# Mutating a minibinder against a Flavobacterium DUF4145 domain-containing protein

Target sequence: MSDDNSEKLDFLFEWAVWGHLNSKKDIESILLKGHLMLETALDTVLSRNNILKTENDSFYRKLTLLEKNIVTKNPERDFIIDSLRKINLVRNKLAHEILYKELDIDIENWSKDILENLKGEKFANFTKRTKIVHSFSILSFNLLRMKTTS

Starting binder sequence: QDDDFDFDDFEKYASKFPSSASFSADSDLSVEEKLEQADSVADSADRLFQKFPDSDDDDDDDDLYKKAHAIVMKKYGLSDESFLELVMFALRYQ

Co-folded model of the target and the binder:
């Protein structure tokens, strides 16, 4: 299977994430749907790297499996994994706290970090909502490109 | 590379595949036909995004994505949901 063909498909997923999330006005809906789309990307990357999981594994468990199978650490892979951990914590707090007072600062910091570290600088001056949407898209693409054995 | 994209040529690409707005993983298309559609969409998107220059105007980049999205969705008869279904199908059978 050609890596060029896989990269084009991964770019299509980045774009599909943007298209789906950009239609939503509510930040909590964007976060919940975006997290599900990141989980789709996580499932795909686990399958591509032949990492066995169960159907009922949590996002946290899937992320732990991915990290455990990385042969060579590098700062970009560490950043991608940390970013996935952070957004999973945000989603979990949304699900368990009636008043999540730190939500705005948590997602602002998360999106700023992603745009600065994953070549999203051109979006830095957009609205908070738009930056969050692009952050989900960019993170999903970079996750899909991850290989554990190189 | 700049100005290589021809919207009329894009319409010719799109005419090869069904333009149904109701695409889904359950459609009557074969697996091979669905993958060919995904490849065609990917090539069209790649060409379209390469044609638009790097943004020197911060506000224009979001408008660029909206315009490119609308063009591709219209050409292939896709909704945001069916586009996501198409891409998720292709990811599964990759």
């Amino acid at each position: 299977m050609s890596d060029d063909n896989s990269e084009k498909l991964d770019f299509l997923f980045e774009w599909a994430v943007w298209g789906h999330l950009n239609s939503k006005k509510d930040i909590e809906s964007i976060l919940l749907k975006g997290h599900l789309m990141l989980e789709t990307a996580l499932d795909t990357v686990l399958s591509r790297n032949n990492i066995l999981k169960t159907e009922n594994d949590s996002f946290y468990r899937k992320l732990t499996l991915l990290e455990k199978n990385i042969v060579t650490k590098n700062p970009e892979r560490d950043f991608i994994i940390d970013s996935l951990r952070k957004i999973n914590l945000v989603r979990n707090k949304l699900a368990h706290e009636i008043l999540y007072k730190e939500l705005d600062i948590d997602i602002e910091n998360w999106s700023k970090d992603i745009l600065e570290n994953l070549k999203g600088e051109k979006f830095a001056n957009f609205t908070k909502r738009t930056k969050i949407v692009h952050s989900f898209s960019i993170l999903s693409f970079n996750l899909l490109r991850m290989k554990t054995t190189s | 590379q700049d100005d290589d994209f021809d919207f009329d040529d894009f319409e010719k690409y799109a005419s090869k595949f069904p333009s149904s707005a109701s695409f889904s993983a359950d459609s009557d298309l074969s697996v091979e036909e669905k993958l060919e559609q995904a490849d065609s969409v990917a090539d069209s998107a790649d060409r379209l995004f390469q044609k638009f220059p790097d943004s020197d105007d911060d506000d224009d980049d979001d408008d660029l994505y909206k315009k490119a999205h609308a063009i591709v969705m219209k050409k292939y008869g896709l909704s945001d949901e069916s586009f996501l279904e198409l891409v998720m199908f292709a990811l599964r059978y990759q």

Every structure and outcome here is a computer prediction, with nothing measured at the bench.

## Y65H + V87L

Q: Binder Y65 packs against the target's W18, F123 and H134, and binder V87 against its L12 and F13. How does Y65H + V87L fare?

A: Predicted binding is greatly reduced, and the starting binder remains the working design. No reliable pose emerges. Histidine may cover the aromatic patch poorly, or leucine may crowd its site, but the pair cannot be separated.

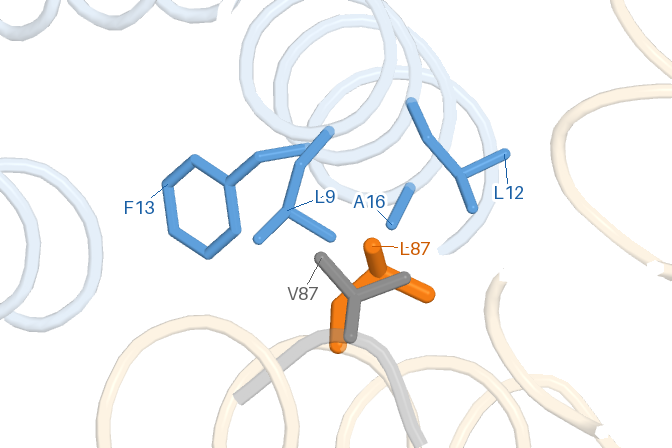
V87L beside target L9, L12, F13 and A16, with the old side chain gray, the new one orange and target residues blue. Only one of the repeated predictions is pictured each time, with dashes for its possible hydrogen bonds; the text goes by what most predictions agree on, which may be fewer bonds.

## E81D + A90V

Q: Binder E81 grazes target H20, while binder A90 rests on target L9. What does E81D + A90V do?

A: Predicted binding is essentially unchanged, so neither mutation is kept. Both replacements retain the same partners, suggesting that valine adds little where alanine already reaches the leucine.

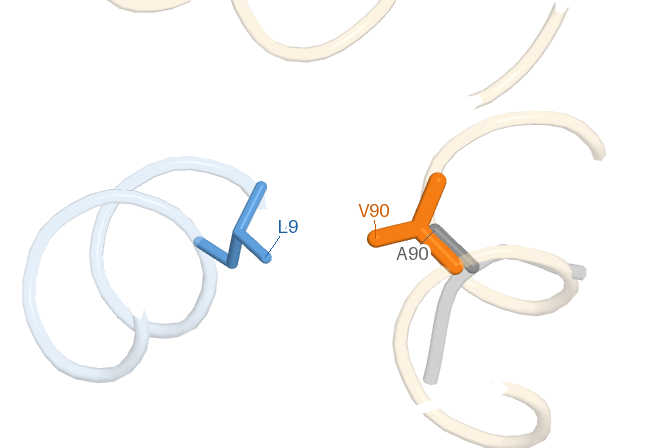
A90V with target L9.

## D58E + E81Q

Q: Binder D58 lies in a loop that skims target K122, N125 and F126, and binder E81 brushes target H20. Does D58E + E81Q matter?

A: The calculation shows no real preference, and the working design stays. The longer E58 packs on target N125, while Q81 has no lasting partner. Both positions appear peripheral.

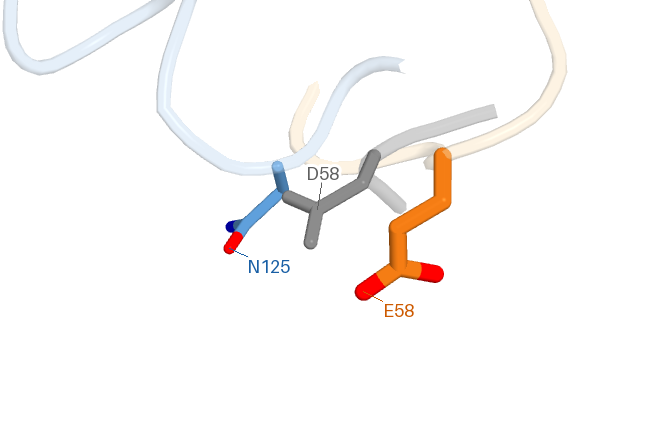
D58E near target N125, with the old binder overlaid on the new pose.

## Q94F

Q: The binder's terminal Q94 packs on target M1 and L9 and hydrogen-bonds to target R48. What follows from Q94F?

A: It ties in silico and is set aside. Phenylalanine still meets target L9 and bonds to R48 through a backbone hydrogen bond, which may make the glutamine side chain dispensable.

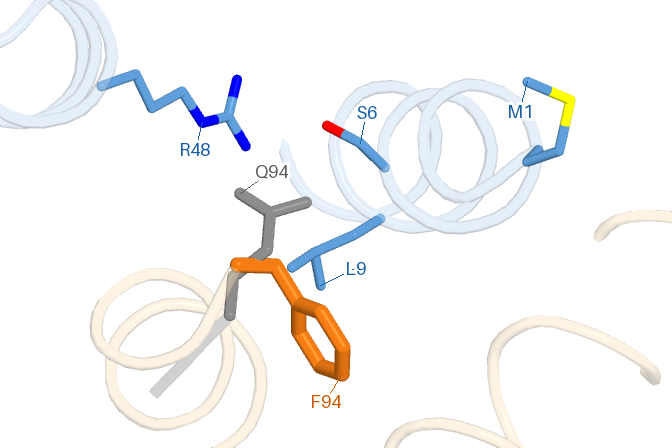
Q94F among target M1, S6, L9 and R48.

## V72Y

Q: Binder V72, on helix 3, sits against target W15. How does V72Y compare?

A: This candidate is disfavored by the calculation and dropped. It yields no dependable pose. Aromatic rings can stack, but tyrosine may be too large for the space beside this tryptophan.

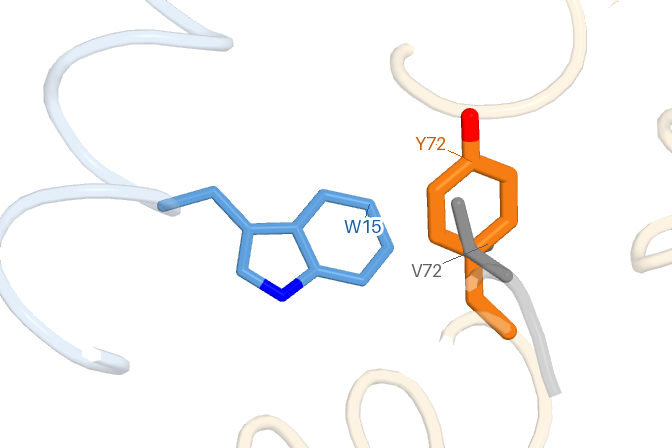
V72Y next to target W15.

## L29E + D61K + M88I

Q: In the binder, L29 has no steady target partner, D61 grazes target K122 and F126, and M88 packs on target T40. What comes of L29E + D61K + M88I?

A: Predicted binding stays about level, and nothing is adopted. Binder E29 remains out of contact and I88 preserves the packing. K61 brings a positive charge near target K122, with no evident net penalty in this combination.

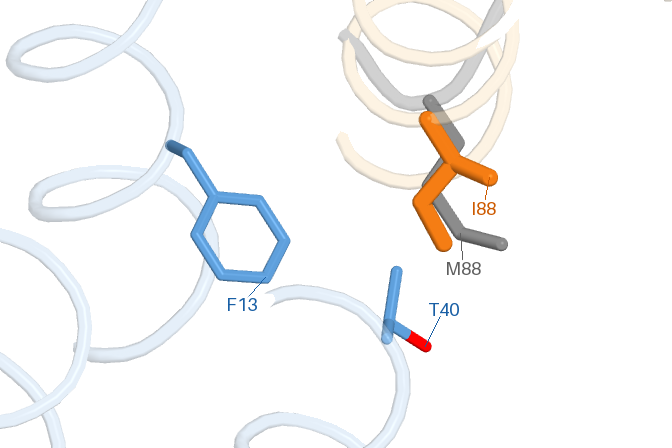
M88I with target F13 and T40.

## D59H

Q: Binder D59, in the loop before helix 3, makes no consistent target contact. What is the effect of D59H?

A: The candidate is equivalent by the score and is not retained. Histidine only brushes target T127, so it probably adds little useful surface.

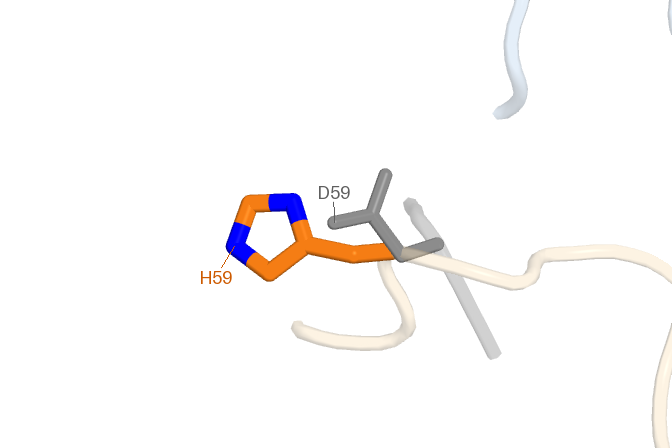
D59H, with the old binder overlaid on the new pose and no target residue near enough to draw.

## D59V

Q: Binder D59 still lacks a steady partner. How does D59V fare?

A: Predicted binding is greatly improved, and this becomes the working design. Valine merely grazes target F126. Elsewhere, binder H69 gains packing on target G19 but loses its hydrogen bond to target W15, and binder A45 and V72 lose their W15 packing.

These contacts do not explain the gain. Removing the charge seems insufficient, since histidine did not help. The branched, nonpolar valine may instead alter how the loop sits.

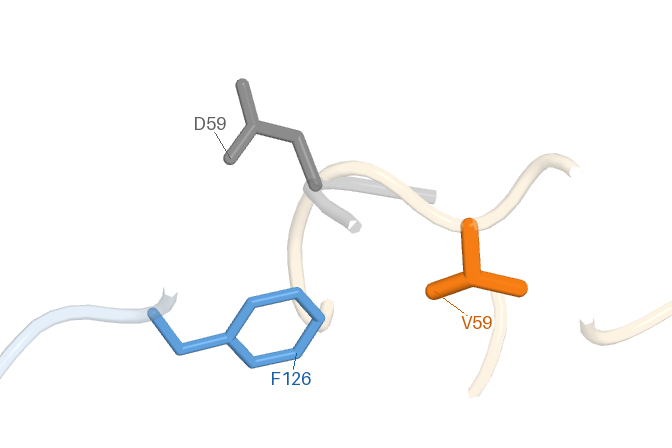
D59V near target F126, with the old binder overlaid on the new pose.

## D39L + H69Y + F83L

Q: Binder D39 has no stable partner. Binder H69 packs on target W15, W18 and G19, and binder F83 on target L12, W15 and A16. What does D39L + H69Y + F83L do?

A: It outperforms the working design in silico, and all three mutations join D59V. Binder L39 now reaches target M1, N5 and L9. Y69 keeps the histidine's partners, while L83 keeps target L12 and A16 but gives up W15. Added nonpolar packing at 39 and a broader ring at 69 are plausible contributors, though no mutation can be credited alone.

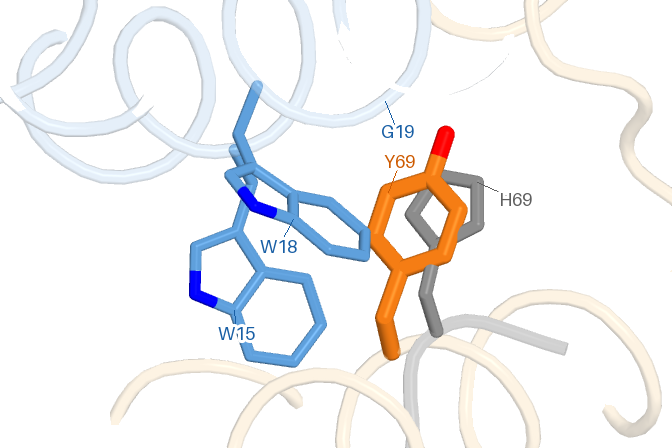
H69Y against target W15, W18 and G19.

## E81D

Q: Binder E81 now has no persistent target contact. What happens with E81D alone?

A: Predicted binding is about the same, so glutamate stays. Aspartate just skims target H20, consistent with a position that contributes little.

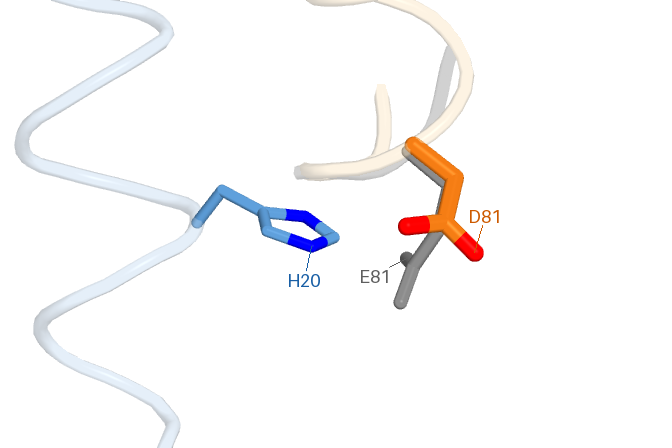
E81D near target H20.

## L48W

Q: Binder L48, on helix 2, lightly touches target W15. How does L48W perform?

A: It is computed to be neutral and is left behind. The new tryptophan finds no steady partner, probably because its ring points away from the interface.

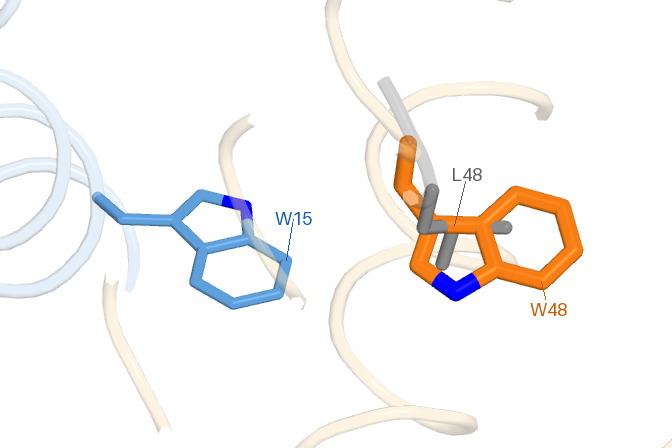
L48W with target W15.

## D80V + V87F

Q: On binder helix 4, D80 packs on target G19, and V87 on target L12 and F13. What results from D80V + V87F?

A: The candidate is far inferior by the score and is discarded. Binder V80 adds packing and a backbone hydrogen bond with target H20. F87 contacts target L9, F13 and L144, but it loses target L12, as do binder V41 and A42.

The bulky ring may pry the binder away from L12. That would fit the earlier candidate containing V87L, although neither isolates position 87.

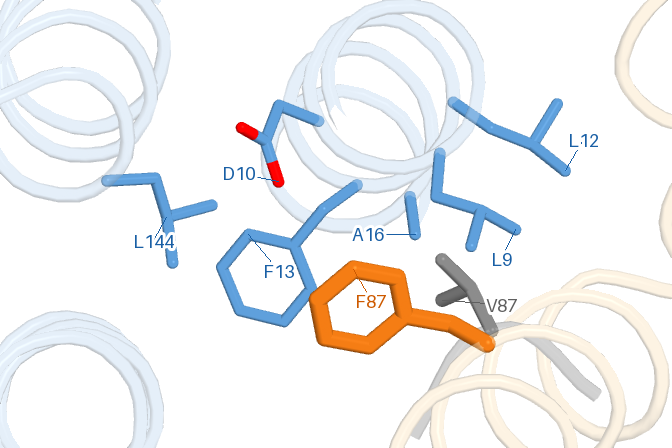
V87F among target L9, D10, L12, F13, A16 and L144.

## P18S + F49K

Q: Binder P18 sits in a loop without steady target contact, and binder F49 packs on target F11 and W15. How does P18S + F49K compare?

A: Predicted binding is improved, and both mutations enter the working design. Binder S18 remains out of contact, K49 packs only on target F11, and binder D61 gains target F123.

The contacts offer no clear explanation. Lysine might suit a partly exposed edge, laying its hydrocarbon stem on the ring with its charge in water, or serine might relax the loop.

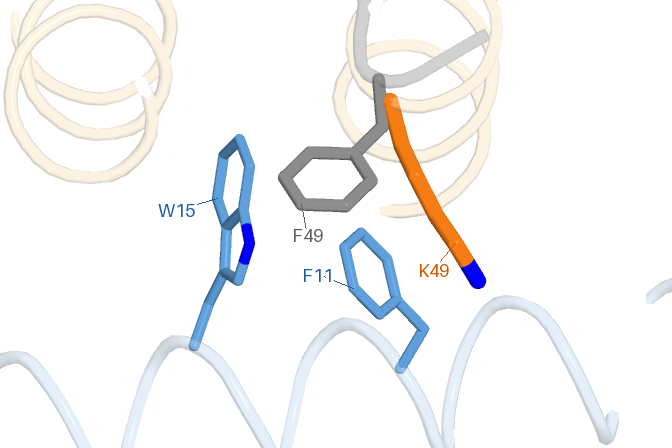
F49K beside target F11 and W15.

## D61K + D62Y + Y65A

Q: Binder D61 packs on target K122 and F123. Binder D62 meets target F126 and T130 and hydrogen-bonds to H134, while binder Y65 covers target W15, W18 and H134. What does D61K + D62Y + Y65A do?

A: It is computed to be unfavorable, so the working design stands. Binder K61 loses steady contact, and A65 only grazes target W15. Y62 packs on target F123, F126 and H134 and retains the hydrogen bond.

The new ring may fail to compensate for the one removed at 65. Repulsion between binder K61 and target K122 could also contribute, though an earlier combination tolerated D61K.

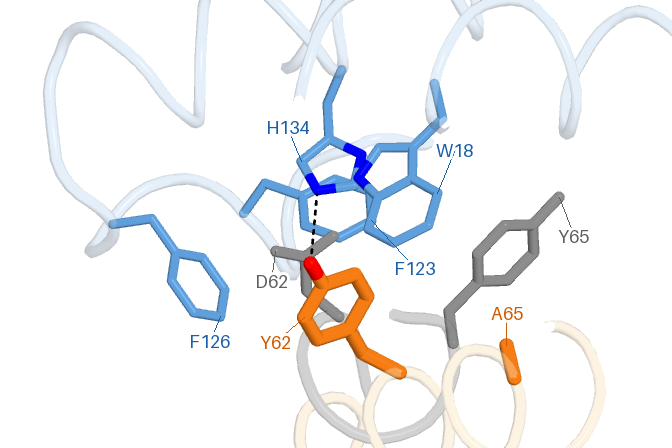
D62Y and Y65A near target W18, F123, F126 and H134, with the old binder overlaid on the new pose.

## A45L + K66E + D80K

Q: Binder A45 touches target F11 and W15, binder K66 rests on target W18, and binder D80 on target G19. How does A45L + K66E + D80K fare?

A: Predicted binding is effectively unchanged, and the mutations are not kept. Binder L45 holds target W15 but loses F11. E66 keeps target W18 and adds a hydrogen bond to N22, while K80 shifts to target H20 and S23. These gains and losses may cancel.

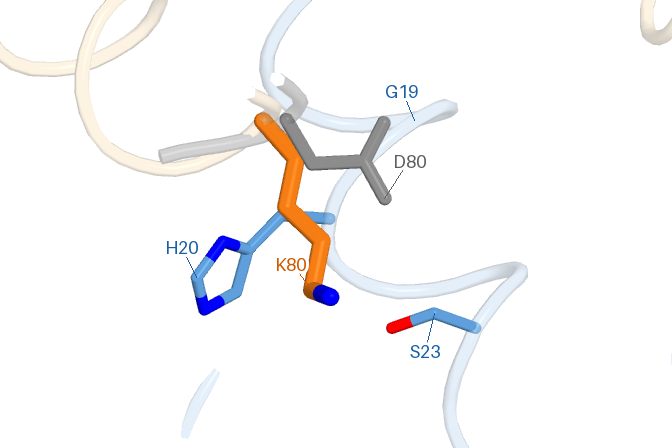
D80K with target G19, H20 and S23.

## The best design and what this target wants

The best design carries P18S + D39L + F49K + D59V + H69Y + F83L. It is far superior to the start by the score, with a confidently predicted interface.

Final binder sequence: QDDDFDFDDFEKYASKFSSSASFSADSDLSVEEKLEQALSVADSADRLKQKFPDSDDDVDDDDLYKKAYAIVMKKYGLSDESLLELVMFALRYQ

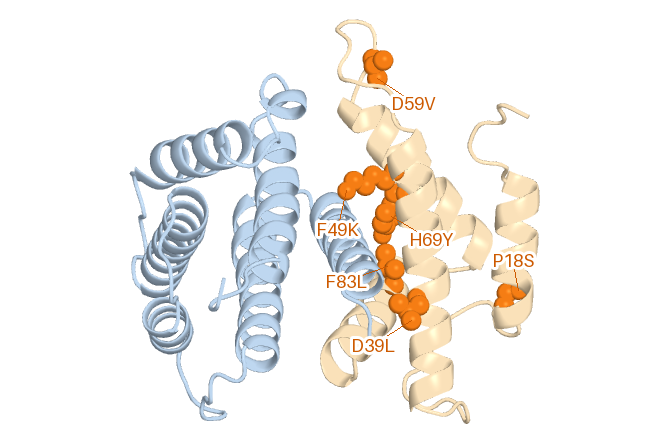
The final complex, with the target pale blue, the binder pale orange and mutated side chains as orange spheres.

The predictions favor nonpolar cover for the target helix bearing L9, L12, F13, W15 and W18. Binder L39, V41, A42, L83, V87, A90 and L91 cover the leucines and phenylalanine with aliphatic side chains. Binder Y65 and Y69 lay aromatic rings against the tryptophans, with compact V72 alongside.

Polar contacts flank this core: binder D43 forms a salt bridge with target K8, and binder D62 hydrogen-bonds to target H134. Valine is favored at binder position 59, the only mutation to improve predicted binding on its own. The other retained mutations are supported only as groups.

The calculations argue against tyrosine at binder position 72 and, less directly, against enlarging V87 or shrinking Y65. The substitutions tried at binder positions 48, 81 and 94 bring no predicted benefit.